Reshaping a nanobody against a recombinase catalytic domain

The starting design is a 112-residue nanobody that sits against a mostly helical face of its target, a resolvase/invertase-type recombinase catalytic domain-containing protein from the Patescibacteria group. All structures and binding outcomes here are computed rather than measured.

Target sequence: MENKNNNALVYARVGTGKQCGKSESIVGQIRSCSKQAEKDGYIVAEKISDSGSANNIRRLGLKKLIDSVRKNKIGMVYVRDHSRLSRNLGDYVSLLNLFAKHEVELRIVKKN

Starting nanobody: EVQLVESGGGLVQAGGSLRLSCVASGIDSQAFSEAWYRQPPGNERDWVATIRTKRNYGADSVKGRFTVSRDNAKNTLYLQMNSLEPEDTATYYCWDLDHFIWGQGTLVTVSS

Structure prediction before any mutation:
Amino acid sequence: MENKNNNALVYARVGTGKQCGKSESIVGQIRSCSKQAEKDGYIVAEKISDSGSANNIRRLGLKKLIDSVRKNKIGMVYVRDHSRLSRNLGDYVSLLNLFAKHEVELRIVKKN
Amino acid sequence: EVQLVESGGGLVQAGGSLRLSCVASGIDSQAFSEAWYRQPPGNERDWVATIRTKRNYGADSVKGRFTVSRDNAKNTLYLQMNSLEPEDTATYYCWDLDHFIWGQGTLVTVSS
């Protein structure tokens, strides 16, 4: 059995200086997503964070996420909501295409 | 090594049409250029349109006017731009998320 299927990646992001007012801190996002992943039976193999606009395609954290997906290191990605990954539909769809190509699932961790 | 080359840009009058091409070349025949972005002069690069499972997704500013298509045999992504407006003036790029690469861009200038 490939251990990538038991491995999850948690991705967190906070925006540039102006905030949406409802975003959790990086630490809070990682903690909530990690708790859910472990409850779901996954090993949290990677915890990645970014600070910056969701439209900034040069995000180092996003690049690390993509690299992990391409290298088949993980089977699951957890985020607090889709806006952590992207603020526009196109970027989000592109990430979904990448995840599907590499058999990676995306789960959004709702607030309690 | 994967490379993306955009072509088909130029000067066109408002109301006109233009078709851009993005040819992907390299080792991996499964390269997935699926999205077009544009960078207006002095502005950030913004998402334009994406194709997923033959379905088009477009930014609100171009919805209904731009259509993405893909020829897998030629490893080519197309952007059909209709009813062009001066606000569409930008350098247009295709994007391969899997390889985290951009093309060199092709300039589209729409005159009034």

Residues are numbered sequentially along each chain, not by an antibody scheme. The nanobody's CDR3 lays L97 and F100 against a largely hydrophobic patch around target I66, while its D98 meets target R70, K101 and H102. From CDR2, T50, R52 and Y57 gather around target V93. CDR1 reaches target N97 and K101, and framework residues Y37 and W47 cover target L89, G90 and D91. Substitutions are always in the binder, and each mutant is built on and compared with the current lead, initially this design.

The first mutant combines Y57I and D98Q. The tyrosine rests on target L89 and V93, while the aspartate contacts target R70 and L98, forms a salt bridge with K101 and hydrogen-bonds to H102. In summary, the pair is a predicted setback. No reliable pose emerges, so the new contacts are unknown. Losing either the aromatic ring or the negative charge could be responsible.

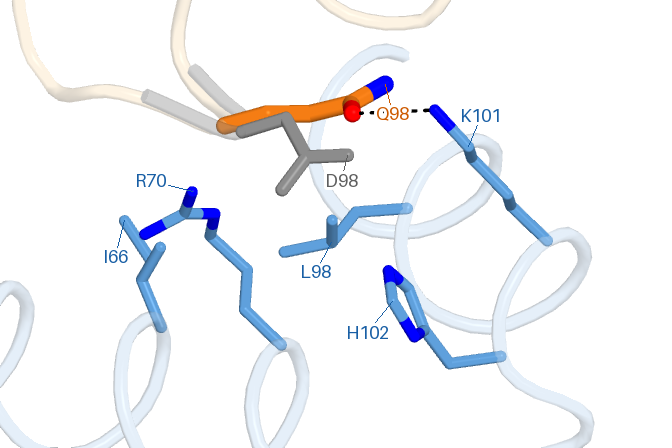
D98Q beside target R70, K101 and H102, with the old side chain gray, the new one orange and target residues blue. In every panel, a dashed line is a polar contact in that particular model; the discussion ignores those that don't recur across predictions.

Next come F32I and F100N, replacing rings that lie against target K101 and against target K63 and I66, respectively. This binder is expected to hold the target far less avidly than the current lead. It cannot be placed with confidence. A small, polar asparagine is plausibly a poor cover for target I66, though F32I may contribute too.

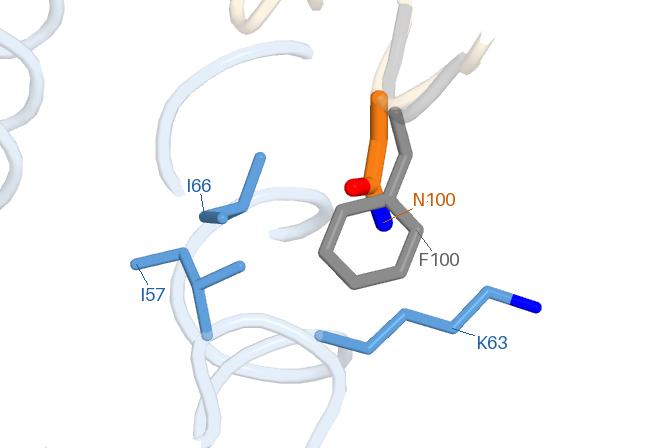
F100N with target I57, K63 and I66.

F32H is paired with L97F. Binder F32 leans on target K101, and binder L97 nestles among target I66, S94, L95 and L98. The resulting sequence is predicted to bind more loosely. Its pose is uncertain, but phenylalanine may be too bulky for the leucine's niche, or histidine too polar for its own site.

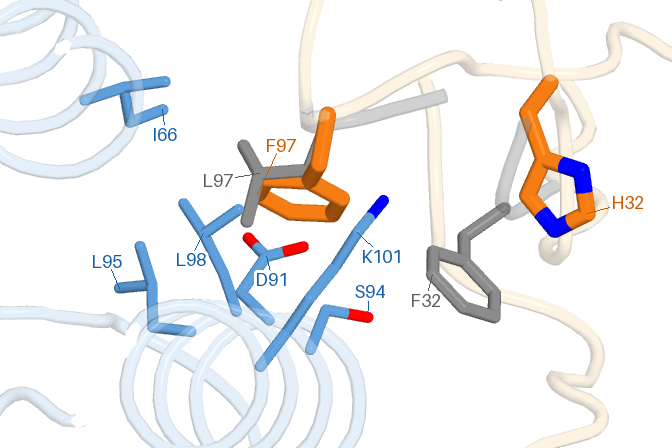
L97F and F32H with target I66, S94, L95, L98 and K101.

D98N and F100D together alter the aspartate bridging to target K101 and the ring on target K63 and I66. Computationally, this mutant compares unfavorably with the current lead, and no dependable pose is found. The pair effectively moves a negative charge from a basic neighborhood to a greasier one, which may suit neither position.

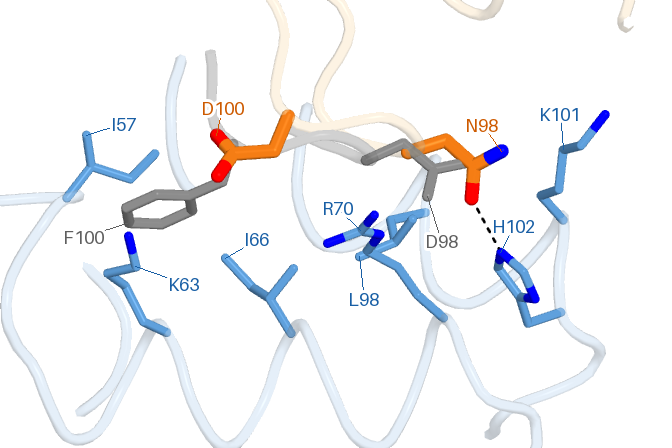
D98N and F100D with target K63, I66, R70, K101 and H102.

Y57R and F100Y change the aromatic residues covering target L89 and V93 and target K63 and I66. After these substitutions, the predicted affinity is lower. The binding geometry is unresolved. Putting a charge beside leucine and valine seems the more disruptive change, but the added hydroxyl at binder position 100 is not tested separately.

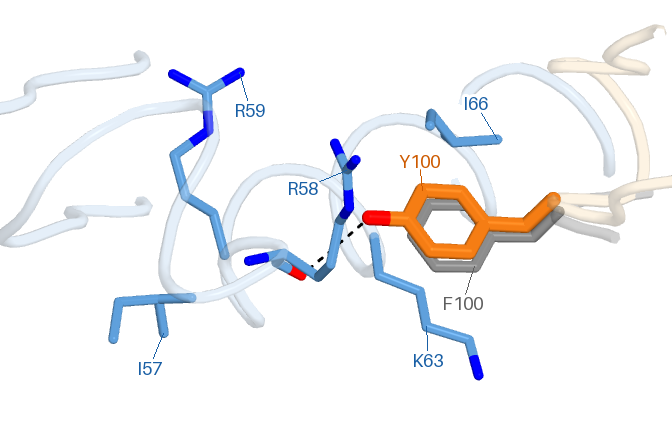
F100Y with target I57, R58, R59, K63 and I66.

L97I alone moves the branch point of the side chain touching target I66, S94, L95 and L98. In the model, it leaves binding about as it is. Isoleucine keeps these contacts except L98, while binder F32 picks up target N97 and L98. The niche apparently accepts either isomer, and the starting design remains the current lead.

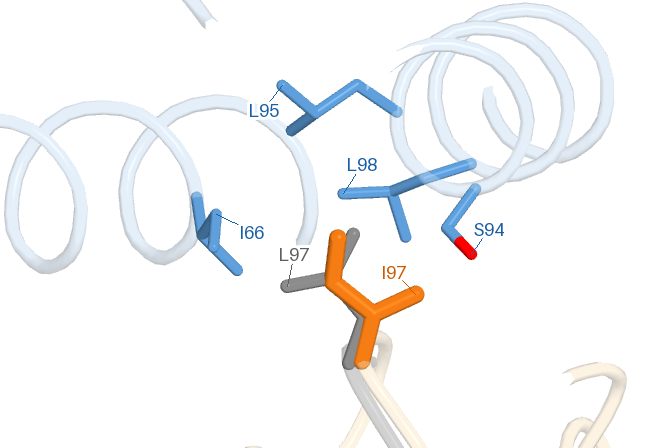
L97I with target I66, S94, L95 and L98.

D98E and F100W enlarge the acid facing target R70, K101 and H102 and the ring on target K63 and I66. The computed verdict is an improvement. Glutamate preserves the aspartate's interactions, and tryptophan additionally reaches target L62, although binder T50 leaves target V93. Broader hydrophobic coverage with the charge intact is a plausible explanation, but neither substitution can take sole credit. Both enter the current lead.

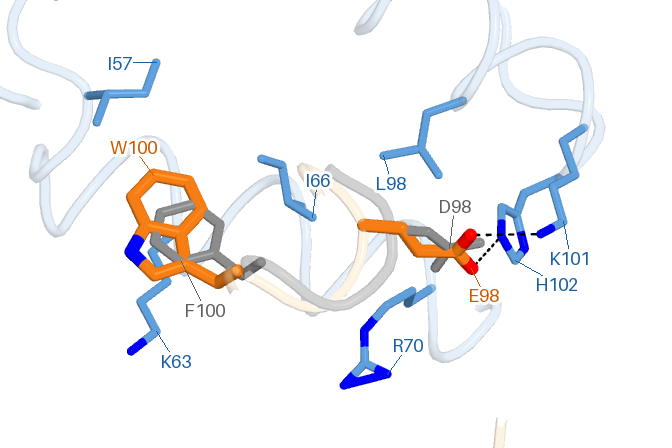
D98E and F100W with target K63, I66, R70, K101 and H102.

Y57L alone replaces the tyrosine spanning target L89 and V93. This binder should engage the target far less avidly than the current lead, according to the prediction. Leucine touches only V93. Hydrophobicity by itself is evidently not enough here, and the tyrosine's broad ring or its hydroxyl probably matters.

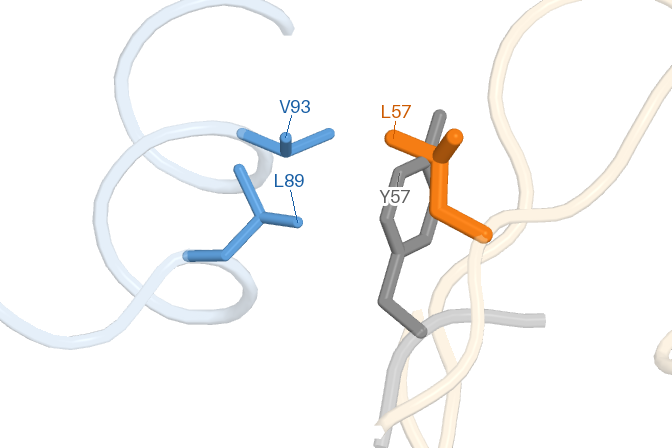
Y57L with target L89 and V93.

Y57N joins L97Y, changing the tyrosine on target L89 and V93 and the leucine among target I66, S94, L95 and L98. The modelled sequence binds much more loosely and has no trustworthy pose. Asparagine offers little nonpolar surface, while a tyrosine may crowd the leucine's niche.

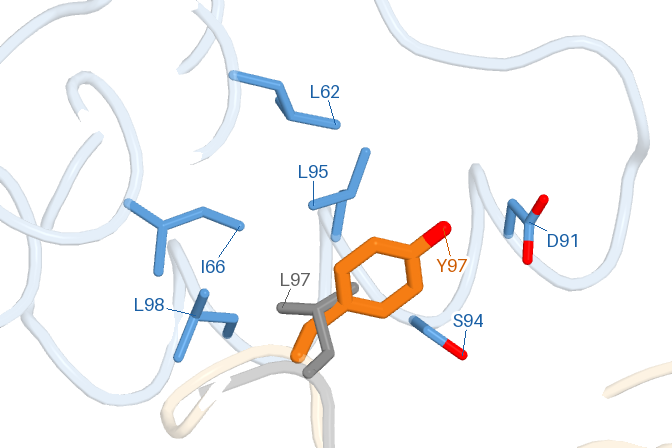
L97Y with target L62, I66, D91, S94, L95 and L98.

Y57P and L97Q alter the same residues, which lie on target L89 and V93 and in the niche by target I66 and L95. Computationally, the mutant compares very unfavorably with the current lead. Its placement is again uncertain. Proline could distort the binder's backbone, and glutamine would bring a polar amide into mostly oily surroundings.

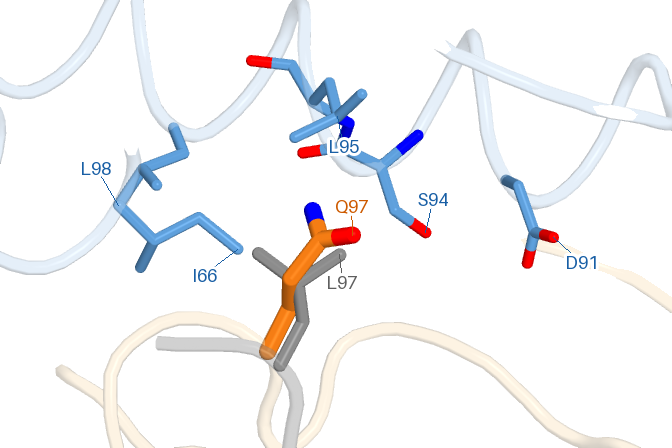
L97Q with target I66, D91, S94, L95 and L98.

Y57L returns alongside W95M. The tyrosine covers target L89 and V93, whereas the binder's tryptophan only grazes target D91. With both changes, the expected affinity is lower. Methionine finds no stable partner, and binder L97 loses target L98. This time the new leucine touches both L89 and V93, which suggests that merely reaching them does not replace the tyrosine.

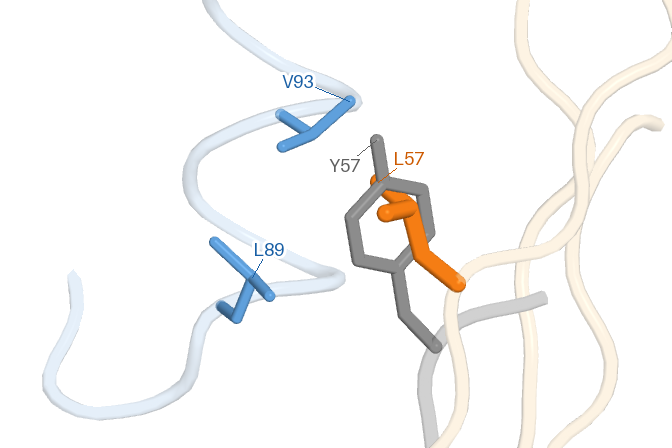
Y57L, from the mutant that also carries W95M, with target L89 and V93.

Y57L is then combined with L97P, removing the ring from target L89 and V93 and the leucine from target I66, S94, L95 and L98. The pair greatly weakens predicted binding, and no convincing pose results. Proline might bend CDR3 and underfill the niche, but Y57L is very costly even alone, so the proline's share is unknown.

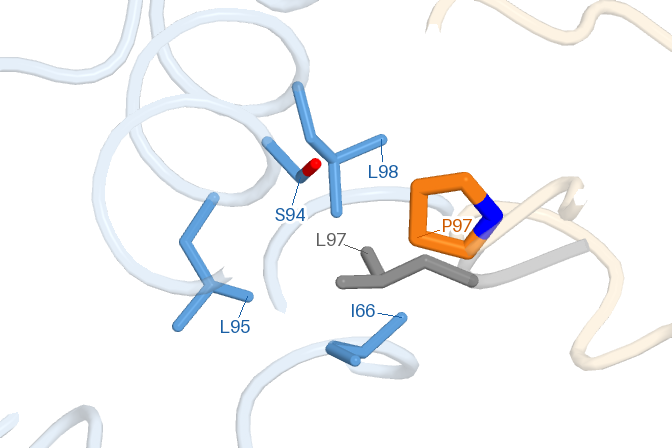
L97P with target I66, S94, L95 and L98.

R55E accompanies L97I. Binder R55 has no lasting contact with the target, and binder L97 sits among target I66, S94, L95 and L98. Overall, this is a predicted improvement. Glutamate also stays clear of the target, and isoleucine retains its neighbors except L98, so the contacts do not explain the gain. The charge reversal might suit this lysine- and arginine-rich target at a distance, but R55E is untested alone, and L97I was neutral only in an earlier background. Both join the current lead.

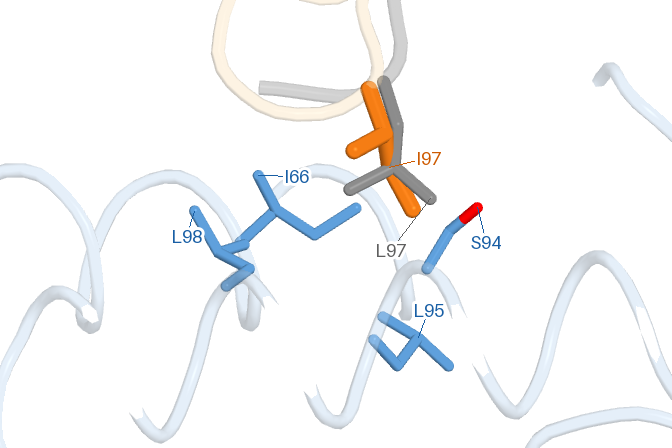
L97I, from the mutant that also carries R55E, with target I66, S94, L95 and L98.

E34I and Y57N replace a glutamate hydrogen-bonded to target N97 and the tyrosine on target L89 and V93. The binder is expected to attach less avidly than the current lead. Its pose shifts, with the isoleucine just brushing target S94 and the asparagine making no persistent contact. Binder R52 loses target V93 and N97, while binder E98 gains a salt bridge to target R70. That bridge apparently cannot offset the loosening of CDR2.

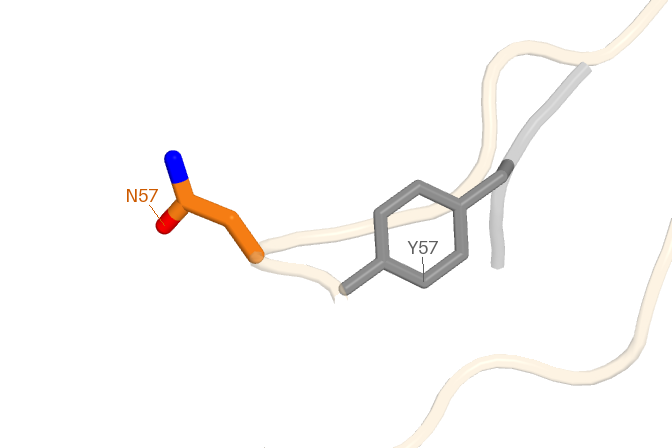
Y57N, with the old binder laid onto the new pose and no target residue close enough to be drawn.

A35Y and E98M change an alanine that scarcely meets target S94 and the glutamate engaging target R70, L98, K101 and H102. This sequence is predicted to bind far more loosely, with no settled pose. Methionine cannot form the salt bridge, and tyrosine may not fit where alanine did.

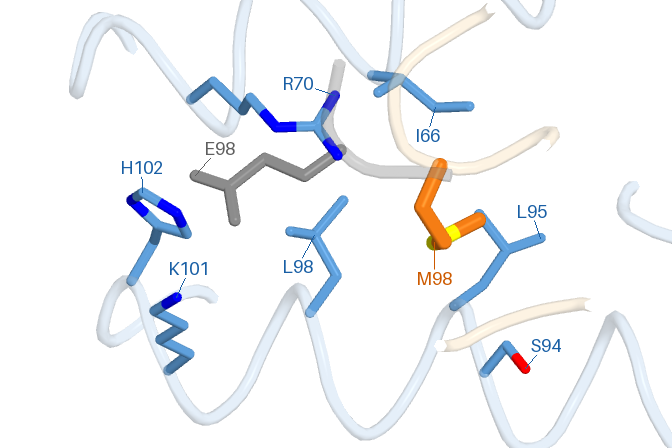
E98M with target R70, L98, K101 and H102.

Y57I comes with W100F, replacing the tyrosine on target L89 and V93 and returning the tryptophan on target L62, K63 and I66 to phenylalanine. In the calculation, this mutant compares very poorly with the current lead. Isoleucine keeps both of the tyrosine's partners. Phenylalanine holds K63 and I66 but trades L62 for target I57 and R58, and binder R52 packs less against target N97. The smaller side chains may cover their patches less fully, though their effects cannot be separated.

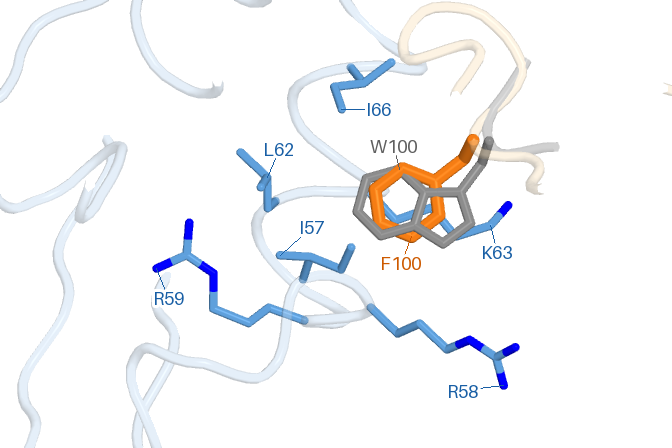
W100F with target I57, R58, L62, K63 and I66.

T50S and E98Q remove a methyl group from the threonine on target V93 and the charge from the glutamate bridging to target K101. Afterward, the computed affinity is much lower, and the binder has no well-defined pose. Glutamine nearly matches glutamate in shape, so charge is a natural suspect, but the lost methyl could also matter.

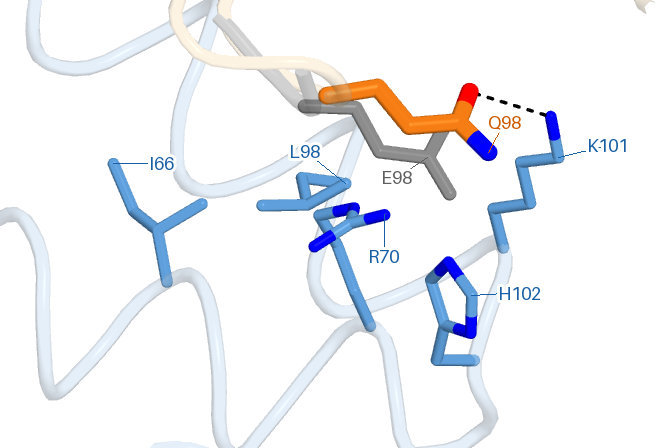
E98Q with target I66, R70, L98, K101 and H102.

R52V alone replaces an arginine that lies against target V93 and N97 and hydrogen-bonds to the latter. The substitution strengthens predicted binding. Valine touches target V93, S94 and N97, binder Y37 gains a hydrogen bond to target N88, and binder T50 settles on target G90. Binder E34 and E98 lose their hydrogen bonds to target N97 and H102, respectively, and binder I97 leaves target S94. A compact, uncharged side chain probably seats better against this helix, outweighing those losses. R52V is carried into the current lead.

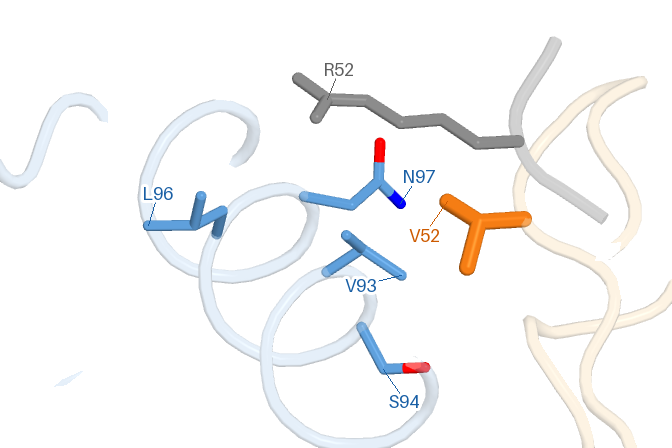
R52V with target V93, S94, L96 and N97.

T53Y is paired with E98K. The threonine only skims target N97, while the glutamate rests on target R70 and L98 and bridges to K101. The result is a predicted setback. Tyrosine lies against N97 and hydrogen-bonds to it, binder E34 bonds to target S94, and binder W95 reaches target N56. Lysine keeps target L98 and makes a backbone hydrogen bond with R70, but the salt bridge is gone. A positive charge among basic neighbors plausibly outweighs the added contacts, although neither change is isolated.

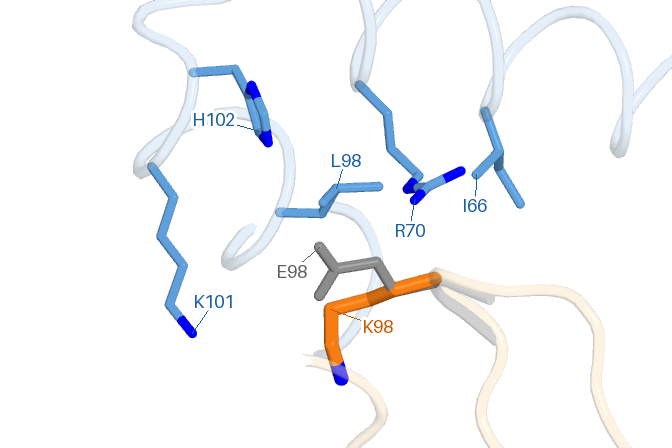
E98K with target I66, R70, L98, K101 and H102.

The best design overall carries R52V, R55E, L97I, D98E and F100W. It is predicted to bind far better than the starting nanobody, with moderate confidence in the modelled interface.

Final nanobody: EVQLVESGGGLVQAGGSLRLSCVASGIDSQAFSEAWYRQPPGNERDWVATIVTKENYGADSVKGRFTVSRDNAKNTLYLQMNSLEPEDTATYYCWDIEHWIWGQGTLVTVSS

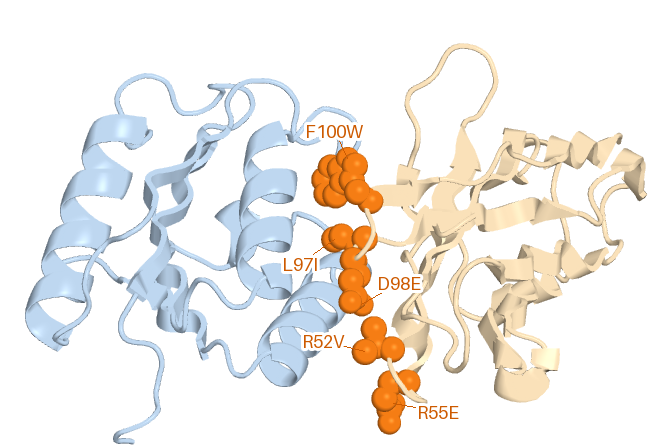
The whole final complex, with the target pale blue, the binder pale orange and side chains that differ from the start shown as orange spheres.

Against this target, the predictions favor close nonpolar packing with a well-placed acid at its edge. The clearest evidence, from single substitutions, supports keeping tyrosine at binder position 57, over target L89 and V93, and using a compact valine at position 52, against target V93, S94 and N97. Binder position 97 suits leucine or isoleucine beside target I66 and L95. Paired substitutions support glutamate at binder position 98, bridging to target K101, and tryptophan at position 100, across target R59, L62, K63 and I66. Glutamate at binder position 55 is part of a favorable pair, though it makes no steady contact. The framework completes the interface, with binder Y37 hydrogen-bonding to target N88 and D91, binder W47 on target N88 and G90, and binder R45 and W102 on target I57.

In the binder, the predictions argue against replacing Y57, even with another hydrophobic residue. They also disfavor neutralizing or reversing the charge at position 98, putting aromatic, polar or proline residues at 97, and placing small polar residues at 100, although those warnings rest on mutants with more than one change.